Our target was the bacterial very short patch repair protein, an enzyme that begins the repair of T:G mismatches in DNA. Everything I say here about structure or binding was computed, and none of it was measured.

The target sequence, possibly one domain of the protein, was: MQNIRSEGTRPELSIAKELRRRKIYFAKNVKTIIGKPDFVFRRKWVAVFVDSDFWHGHRTRCIMPKSNCGYWEEKIARNKQRDRQVTRTLKKDGWTVIRLWEKDIRRNLEKSIKKITGVL

The binder we started from, a small helical protein, was: SFREHERAAAMVIHETGLAAKQRGLSEEEAKRLARRALRRLARREGFDFDAFYDMTNAMVSLIYQ

Co-folded model of the target and the binder:
């Protein structure tokens, strides 16, 4: 039950469930779109990404032993850089890009849904 | 304390995930191993496994990138 409680409240699953309940259709696992968005609305050219709380709330402090700090700081920095590049490229290609933080989805699912539906 | 548990969890996930990658295991298999190791640590130390569930998956994903 421990895993299911986390999976039952997992933000991307909550978004998908609510979109389906509202009969709002989306594509998932679209590997041909840069960054592999969590949700794609092809007709409206909207791409939605659900970003991990770990990186959103992670300060520059390293929680690992000092010998590992450089490794993780580099991984996090590269991931943030990649996310910025993906967003920039998609916008240049005509996409509306929405990025949602996991904690914001957990705190207020309706607000996150409105951000999506407001551009559909 | 939460910070002590967070550090211990991060160390276990780092070690487990890197070892799994070195063994050639898939990312999903590494996530399962890391979650199992975290669950054992949580039982031993008396903290809530769910507090670090998302961290586990995120760290393993980054190791495999």
């Amino acid at each position: 039950m421990q895993n299911i409680r986390s999976e039952g409240t997992r933000p991307e699953l909550s978004i998908a469930k609510e979109l389906r309940r509202r009969k709002i259709y989306f594509a998932k696992n679209v590997k041909t779109i840069i960054g592999k968005p969590d949700f794609v609305f092809r007709r409206k050219w909207v791409a939605v990404f659900v970003d991990s709380d770990f990186w959103h709330g992670h300060r520059t402090r390293c929680i690992m032993p000092k010998s590992n700090c450089g490794y993780w700081e580099e991984k996090i920095a590269r991931n943030k850089q990649r996310d910025r590049q993906v967003t920039r490229t998609l916008k240049k290609d005509g996409w509306t890009v929405i990025r949602l933080w996991e904690k914001d989805i957990r705190r207020n699912l309706e607000k996150s849904i409105k951000k999506i539906t407001g551009v559909l | 304390s939460f910070r002590e548990h967070e550090r211990a969890a991060a160390m276990v996930i780092h070690e487990t995930g890197l070892a799994a990658k070195q063994r050639g295991l898939s990312e999903e298999e590494a996530k399962r191993l890391a979650r199992r190791a975290l669950r054992r640590l949580a039982r031993r130390e008396g903290f809530d496994f769910d507090a670090f569930y998302d961290m586990t998956n995120a760290m393993v994903s980054l190791i495999y990138q």

The starting design was modelled with its first and third helices against the target. On helix 1, Glu6, Arg7 and Ala10 lay against target Ile63, while His14 reached Met64, Asn68, Tyr71 and Trp72. On helix 3, Met55, Ala58, Met59, Leu62 and Ile63 covered a greasy patch around target Phe54, Trp55 and Trp72. Asp54 sat in mixed company, paired with target Arg106 but close to the acid Glu102. In the tail, Gln65 hydrogen-bonded to target Arg82. Each variant was built on the best design so far, which I'll call the parent.

The first variant was Leu18Met/Gln65Leu. Leu18, on helix 1, only grazed target Tyr71, and Gln65 held that hydrogen bond to Arg82. With Leu18Met/Gln65Leu, the overall complex was predicted to be more tightly bound, and this variant became the parent. Met18 now lay against Tyr71. Leu65 touched Arg78, Asn79 and Arg82, and its backbone hydrogen-bonded to Lys75. Added nonpolar contact probably helped, though the two substitutions were never separated.

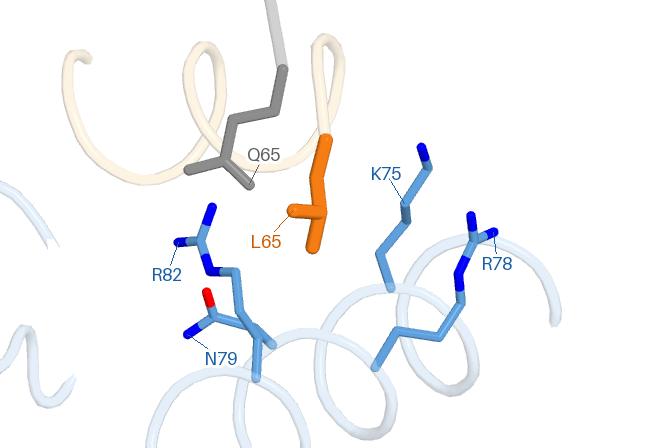
Gln65Leu in the binder's tail, old side chain gray and new one orange, with target Lys75, Arg78, Asn79 and Arg82 in blue. Here and below, any dashes link polar atoms that lie close in one sampled model; the text goes by what most predictions agree on, which may be fewer bonds.

Next came Arg7Gln, on helix 1, where Arg7 rested against target Ile63. Grafting Arg7Gln onto the parent left its predicted grip on the target about unchanged, so the parent stayed. Gln7 kept the same neighbor. The arginine's charge was probably doing little against a nonpolar isoleucine.

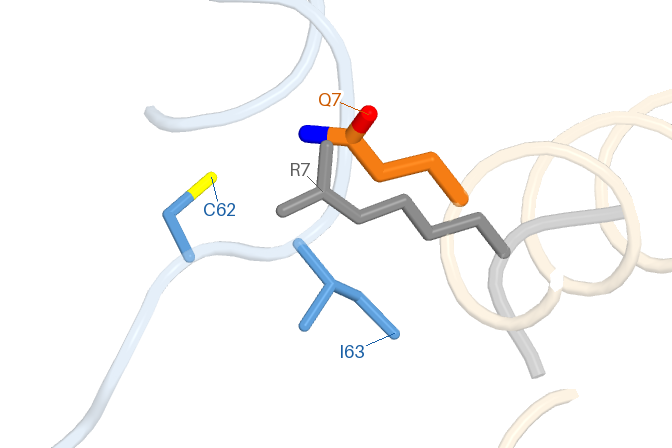
Arg7Gln on helix 1, with target Cys62 and Ile63.

Then we had Leu62Lys/Leu65Lys. Leu62, near the end of helix 3, touched target Phe54, Trp72 and Asn79, and its backbone hydrogen-bonded to Lys75. Leu65 had the tail contacts I just described. Predicted binding after Leu62Lys/Leu65Lys was much reduced, and the parent stayed. The model no longer placed the binder reliably, so there were no new contacts to read. Two added positive charges near target Lys75, Arg78 and Arg82 were likely unwelcome, but the pair doesn't say which lysine hurt more.

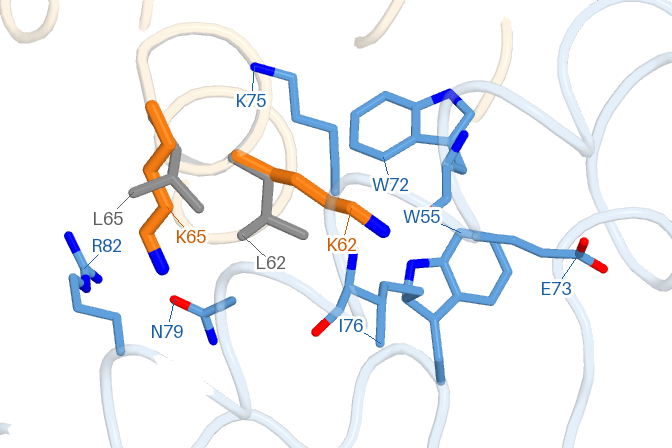
Leu62Lys/Leu65Lys laid onto the parent's pose, with target residues including Trp72, Lys75, Asn79 and Arg82.

Asp50Phe was tried at the start of the helix 3 contact region, where Asp50 touched target Ser6. With Asp50Phe, the overall complex was predicted to be about as tightly bound, and the parent was kept. Phe50 moved over to target Gln2 and Arg5. It had swapped one set of polar neighbors for another, which may be why the extra bulk bought nothing clear.

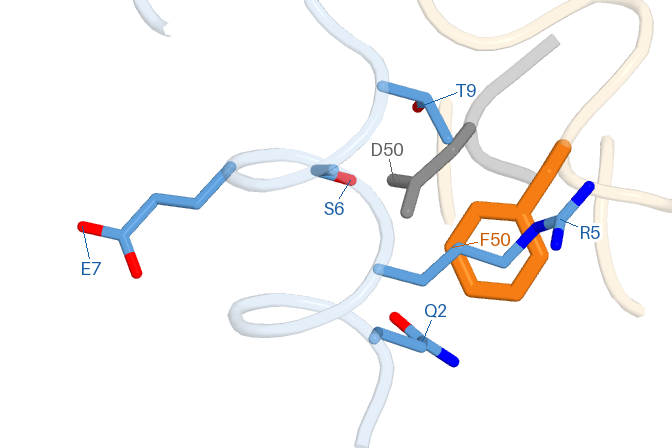
Asp50Phe on helix 3, with target Gln2, Arg5, Ser6, Glu7 and Thr9.

The following variant, Glu6Tyr/Met59Ile, touched both helices. Glu6 leaned on target Ile63, and Met59 sat against target Phe54 and Trp72. Grafting Glu6Tyr/Met59Ile onto the parent greatly loosened its predicted grip, and we went back to the parent. The binding pose itself became unreliable. A bulkier side chain at 6 and a differently shaped one at 59 could each disturb the fit, and this variant can't tell them apart.

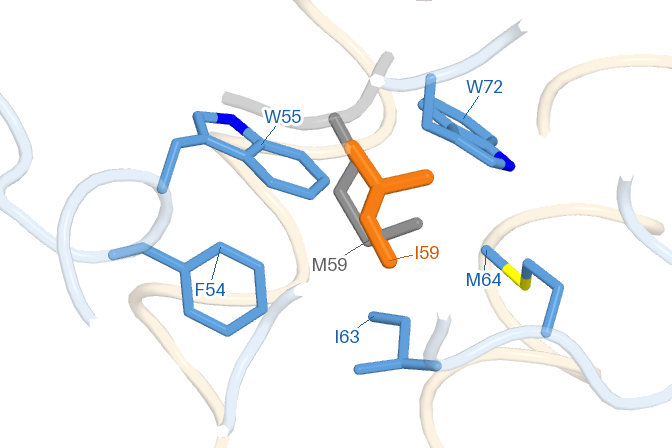
Met59Ile on helix 3, with target Phe54, Trp55, Ile63, Met64 and Trp72.

Glu6Gln took up position 6 by itself, with Glu6 again starting against target Ile63. Predicted binding after Glu6Gln was about unchanged, and the parent stayed. Gln6 kept the Ile63 contact. The two side chains are close in size, so the negative charge was apparently not important here.

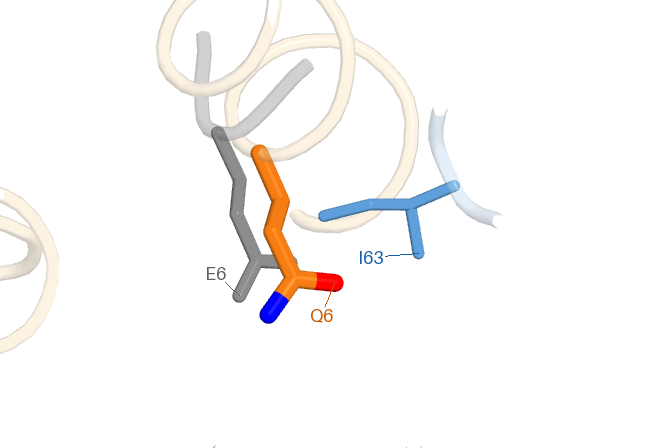
Glu6Gln on helix 1, with target Ile63.

Ala10Ser/Ile63Leu came next. Ala10 faced target Ile63. The binder's own Ile63, at the end of helix 3, lay on target Trp72, and its backbone hydrogen-bonded to Lys75. With Ala10Ser/Ile63Leu, the overall complex was predicted to be far more loosely bound, so the parent was retained. No dependable contacts survived in the model. The serine brought polarity to a nonpolar contact and the leucine a changed shape; either might matter, and neither was isolated.

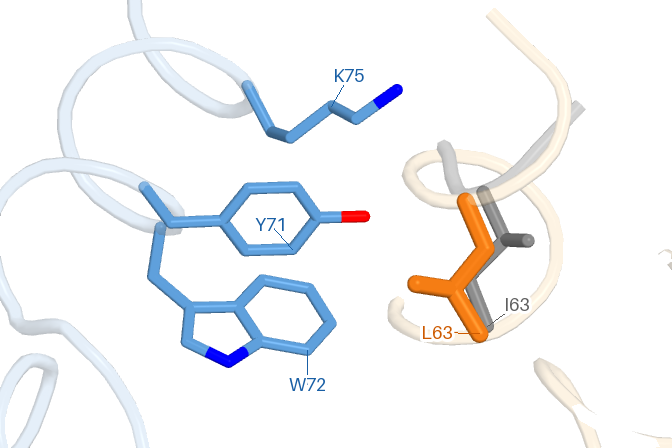
Binder Ile63Leu on helix 3, with target Tyr71, Trp72 and Lys75.

Ile63Trp changed that helix 3 position alone, starting from the same contacts with Trp72 and Lys75. Grafting Ile63Trp onto the parent sharply loosened its predicted grip, and the parent stood. The model could not settle on a placement. Tryptophan is much larger than isoleucine, and there was probably no room for it.

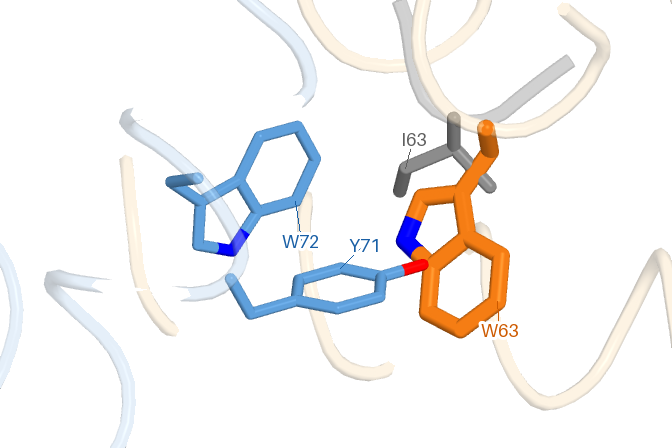
Binder Ile63Trp on helix 3, with target Tyr71 and Trp72.

Ala10Val returned to helix 1, where Ala10 met target Ile63. Predicted binding after Ala10Val was about unchanged, and the parent was not replaced. Val10 kept Ile63 and added target Met64. The site seemed to tolerate a slightly larger nonpolar side chain, but that extra contact brought no clear gain.

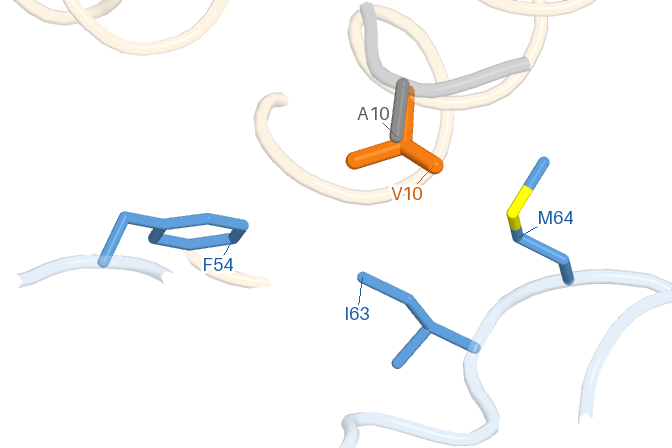
Ala10Val on helix 1, with target Phe54, Ile63 and Met64.

Met59Ile/Leu62Phe changed two neighbors on helix 3. Met59 contacted target Phe54 and Trp72; Leu62 contacted those two and Asn79, with its backbone bonded to Lys75. With Met59Ile/Leu62Phe, the overall complex was predicted to be far more loosely bound, and the parent remained. Again the interface could not be modelled with confidence. Both new residues are nonpolar, so shape is a likelier culprit than polarity, though the blame can't be divided.

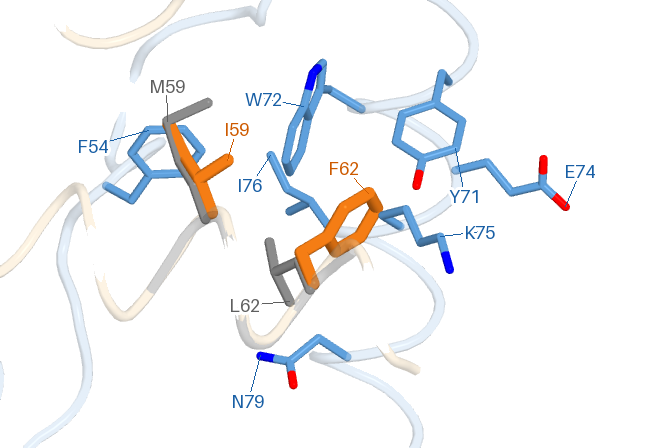
Met59Ile/Leu62Phe laid onto the parent's pose, with target residues including Phe54, Trp72, Lys75 and Asn79.

Leu62Gln tested position 62 alone, from the same contacts with Phe54, Trp72, Asn79 and Lys75. Grafting Leu62Gln onto the parent loosened its predicted grip by a large margin, and the parent was kept. The pose was lost here too. Glutamine is not much bigger than leucine, so its polarity beside the aromatic patch is the likely problem.

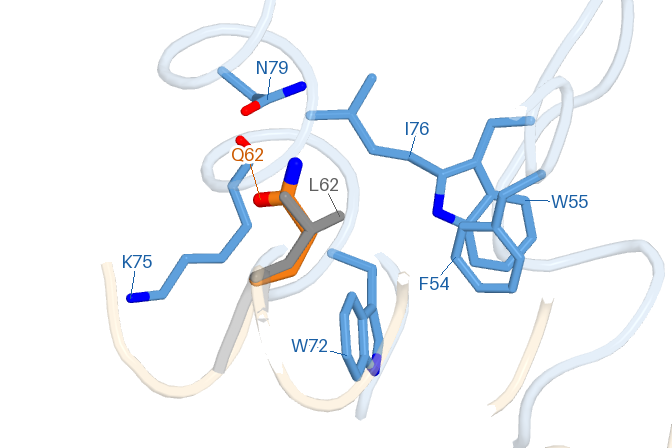
Leu62Gln laid onto the parent's pose, with target residues including Phe54, Trp72, Lys75 and Asn79.

Ile63Tyr put another side chain at the binder's position 63, which still rested on target Trp72 with its backbone bonded to Lys75. Predicted binding after Ile63Tyr was much reduced, and the parent held its place. No trustworthy arrangement came out of the model. As with tryptophan, a large aromatic was probably too big.

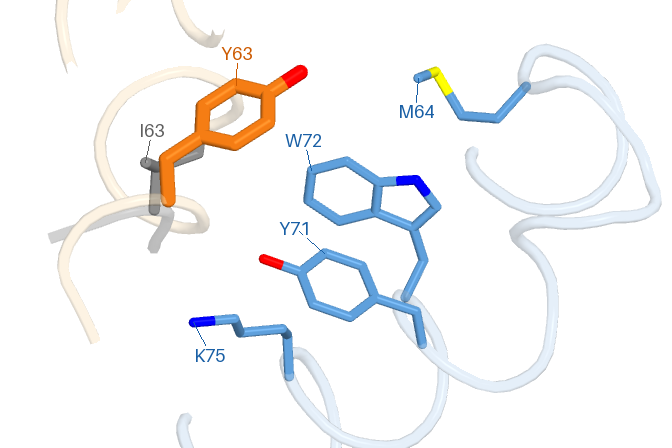
Binder Ile63Tyr on helix 3, with target Met64, Tyr71, Trp72 and Lys75.

Met55Ile was made earlier along helix 3, where Met55 covered target Phe54. With Met55Ile, the overall complex was predicted to be more loosely bound, and the parent stayed. Ile55 still touched Phe54, so the listed contacts don't explain the drop. Methionine's longer, more flexible side chain may simply have fitted better.

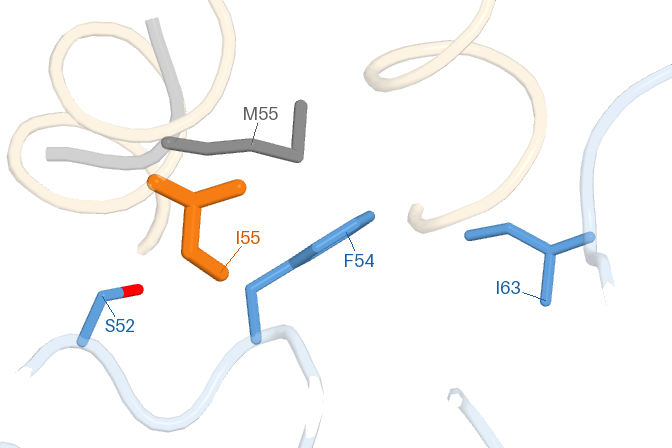
Met55Ile on helix 3, with target Ser52, Phe54 and Ile63.

His14Ser/Asp54Asn came after that. His14, on helix 1, touched target Met64, Asn68, Tyr71 and Trp72, with hydrogen bonds to Asn68 and Trp72. Asp54, on helix 3, paired with Arg106 but sat near two acids, Glu12 and Glu102. Grafting His14Ser/Asp54Asn onto the parent improved its predicted grip, and the variant became the new parent. Ser14 kept only faint contact with Met64 and Trp72, while Asn54 hydrogen-bonded to Glu12 and Glu102. Relief from the like charges at 54 is a plausible reason, but the substitutions were tested only together.

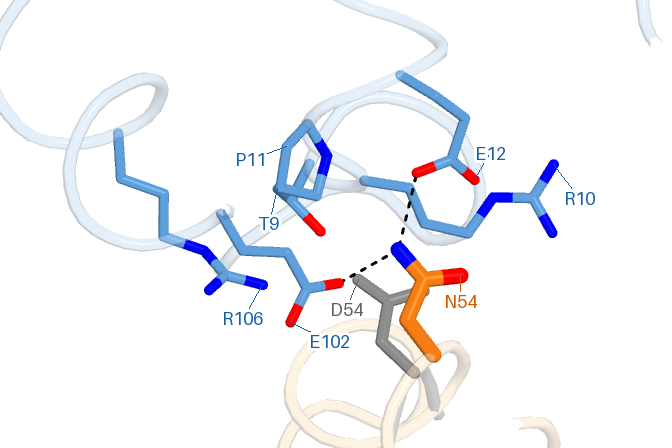
Asp54Asn on helix 3, with target Thr9, Arg10, Pro11, Glu12, Glu102 and Arg106.

Asn54Tyr/Ser61Asp started from this new parent. Asn54 had its bonds to the two glutamates, and Ser61, further along helix 3, only brushed target Trp55. Predicted binding after Asn54Tyr/Ser61Asp was reduced, so the parent stayed. Tyr54 turned to target Phe54, and Asp61 found no lasting partner. Nearby, Ala58 and Met59 gained contacts with Trp55, and Met59 also reached Met64, while Leu62 lost Phe54. Losing the hydrogen bonds to Glu12 and Glu102 may have cost more than those gains, though Ser61Asp may have contributed.

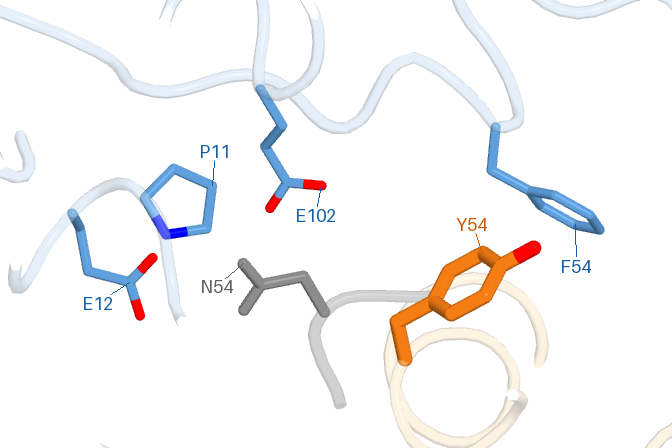
Asn54Tyr on helix 3, with target Pro11, Glu12, Phe54 and Glu102.

Ala58Phe filled out a small residue in the middle of the helix 3 face, where Ala58 lay against target Trp55. With Ala58Phe, the overall complex was predicted to be more tightly bound, and this became the parent. Phe58 touched both Ser52 and Trp55, although Leu62 let go of Phe54. A large aromatic probably covered Trp55 better than alanine's single methyl.

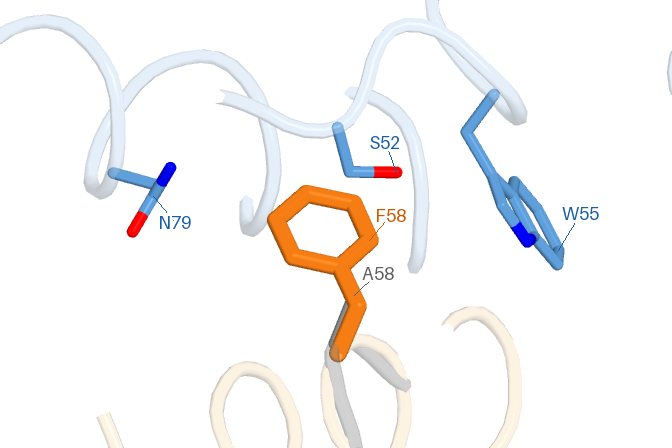
Ala58Phe on helix 3, with target Ser52, Trp55 and Asn79.

Phe58Leu then revisited that position, with Phe58 resting on Ser52 and Trp55. Grafting Phe58Leu onto the parent loosened its predicted grip, and the parent was kept. Leu58 held Trp55 but not Ser52. Asp50 picked up target Arg10 and Asn54 packed against Glu102, yet neither made up the difference. The smaller, non-aromatic side chain probably covered less of the surface.

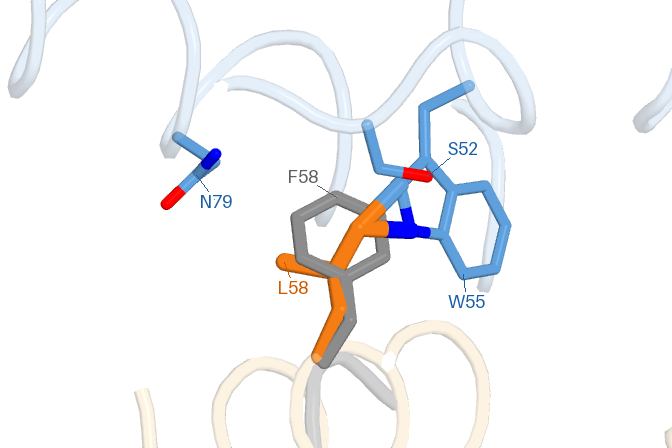
Phe58Leu on helix 3, with target Ser52, Trp55 and Asn79.

That left the Ala58Phe variant as the overall best, carrying Leu18Met, Gln65Leu, His14Ser, Asp54Asn and Ala58Phe, and predicted to bind far better than the starting design: SFREHERAAAMVISETGMAAKQRGLSEEEAKRLARRALRRLARREGFDFDAFYNMTNFMVSLIYL

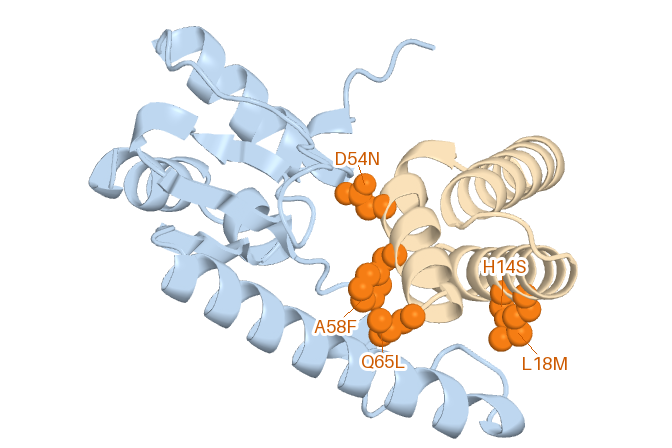
The whole final complex, target in pale blue and binder in pale orange, with the side chains that differ from the start as orange spheres.

So what does this target want from a binder? The predictions favor a nonpolar helix 3 face against Phe54, Trp55 and Trp72. Position 62 carried much of it and favored leucine: glutamine alone was heavily penalized, and lysine and phenylalanine fared as badly in pairs. Position 63 favored isoleucine. Tryptophan and tyrosine were too much there, and leucine failed alongside Ala10Ser. Methionine was preferred at 55, and probably at 59, where isoleucine was tried only in losing pairs. At 58, phenylalanine beat both alanine and leucine.

Position 54 faces Glu12 and Glu102, so a neutral side chain that can hydrogen-bond looks better than an acid, with the caution that both changes there came in pairs. In the tail, a nonpolar residue at 65 seems to suit, and extra lysines beside Lys75, Arg78 and Arg82 look like something to avoid. Helix 1 was more forgiving: positions 6 and 7 accepted glutamine, and 10 accepted valine, all with little predicted change.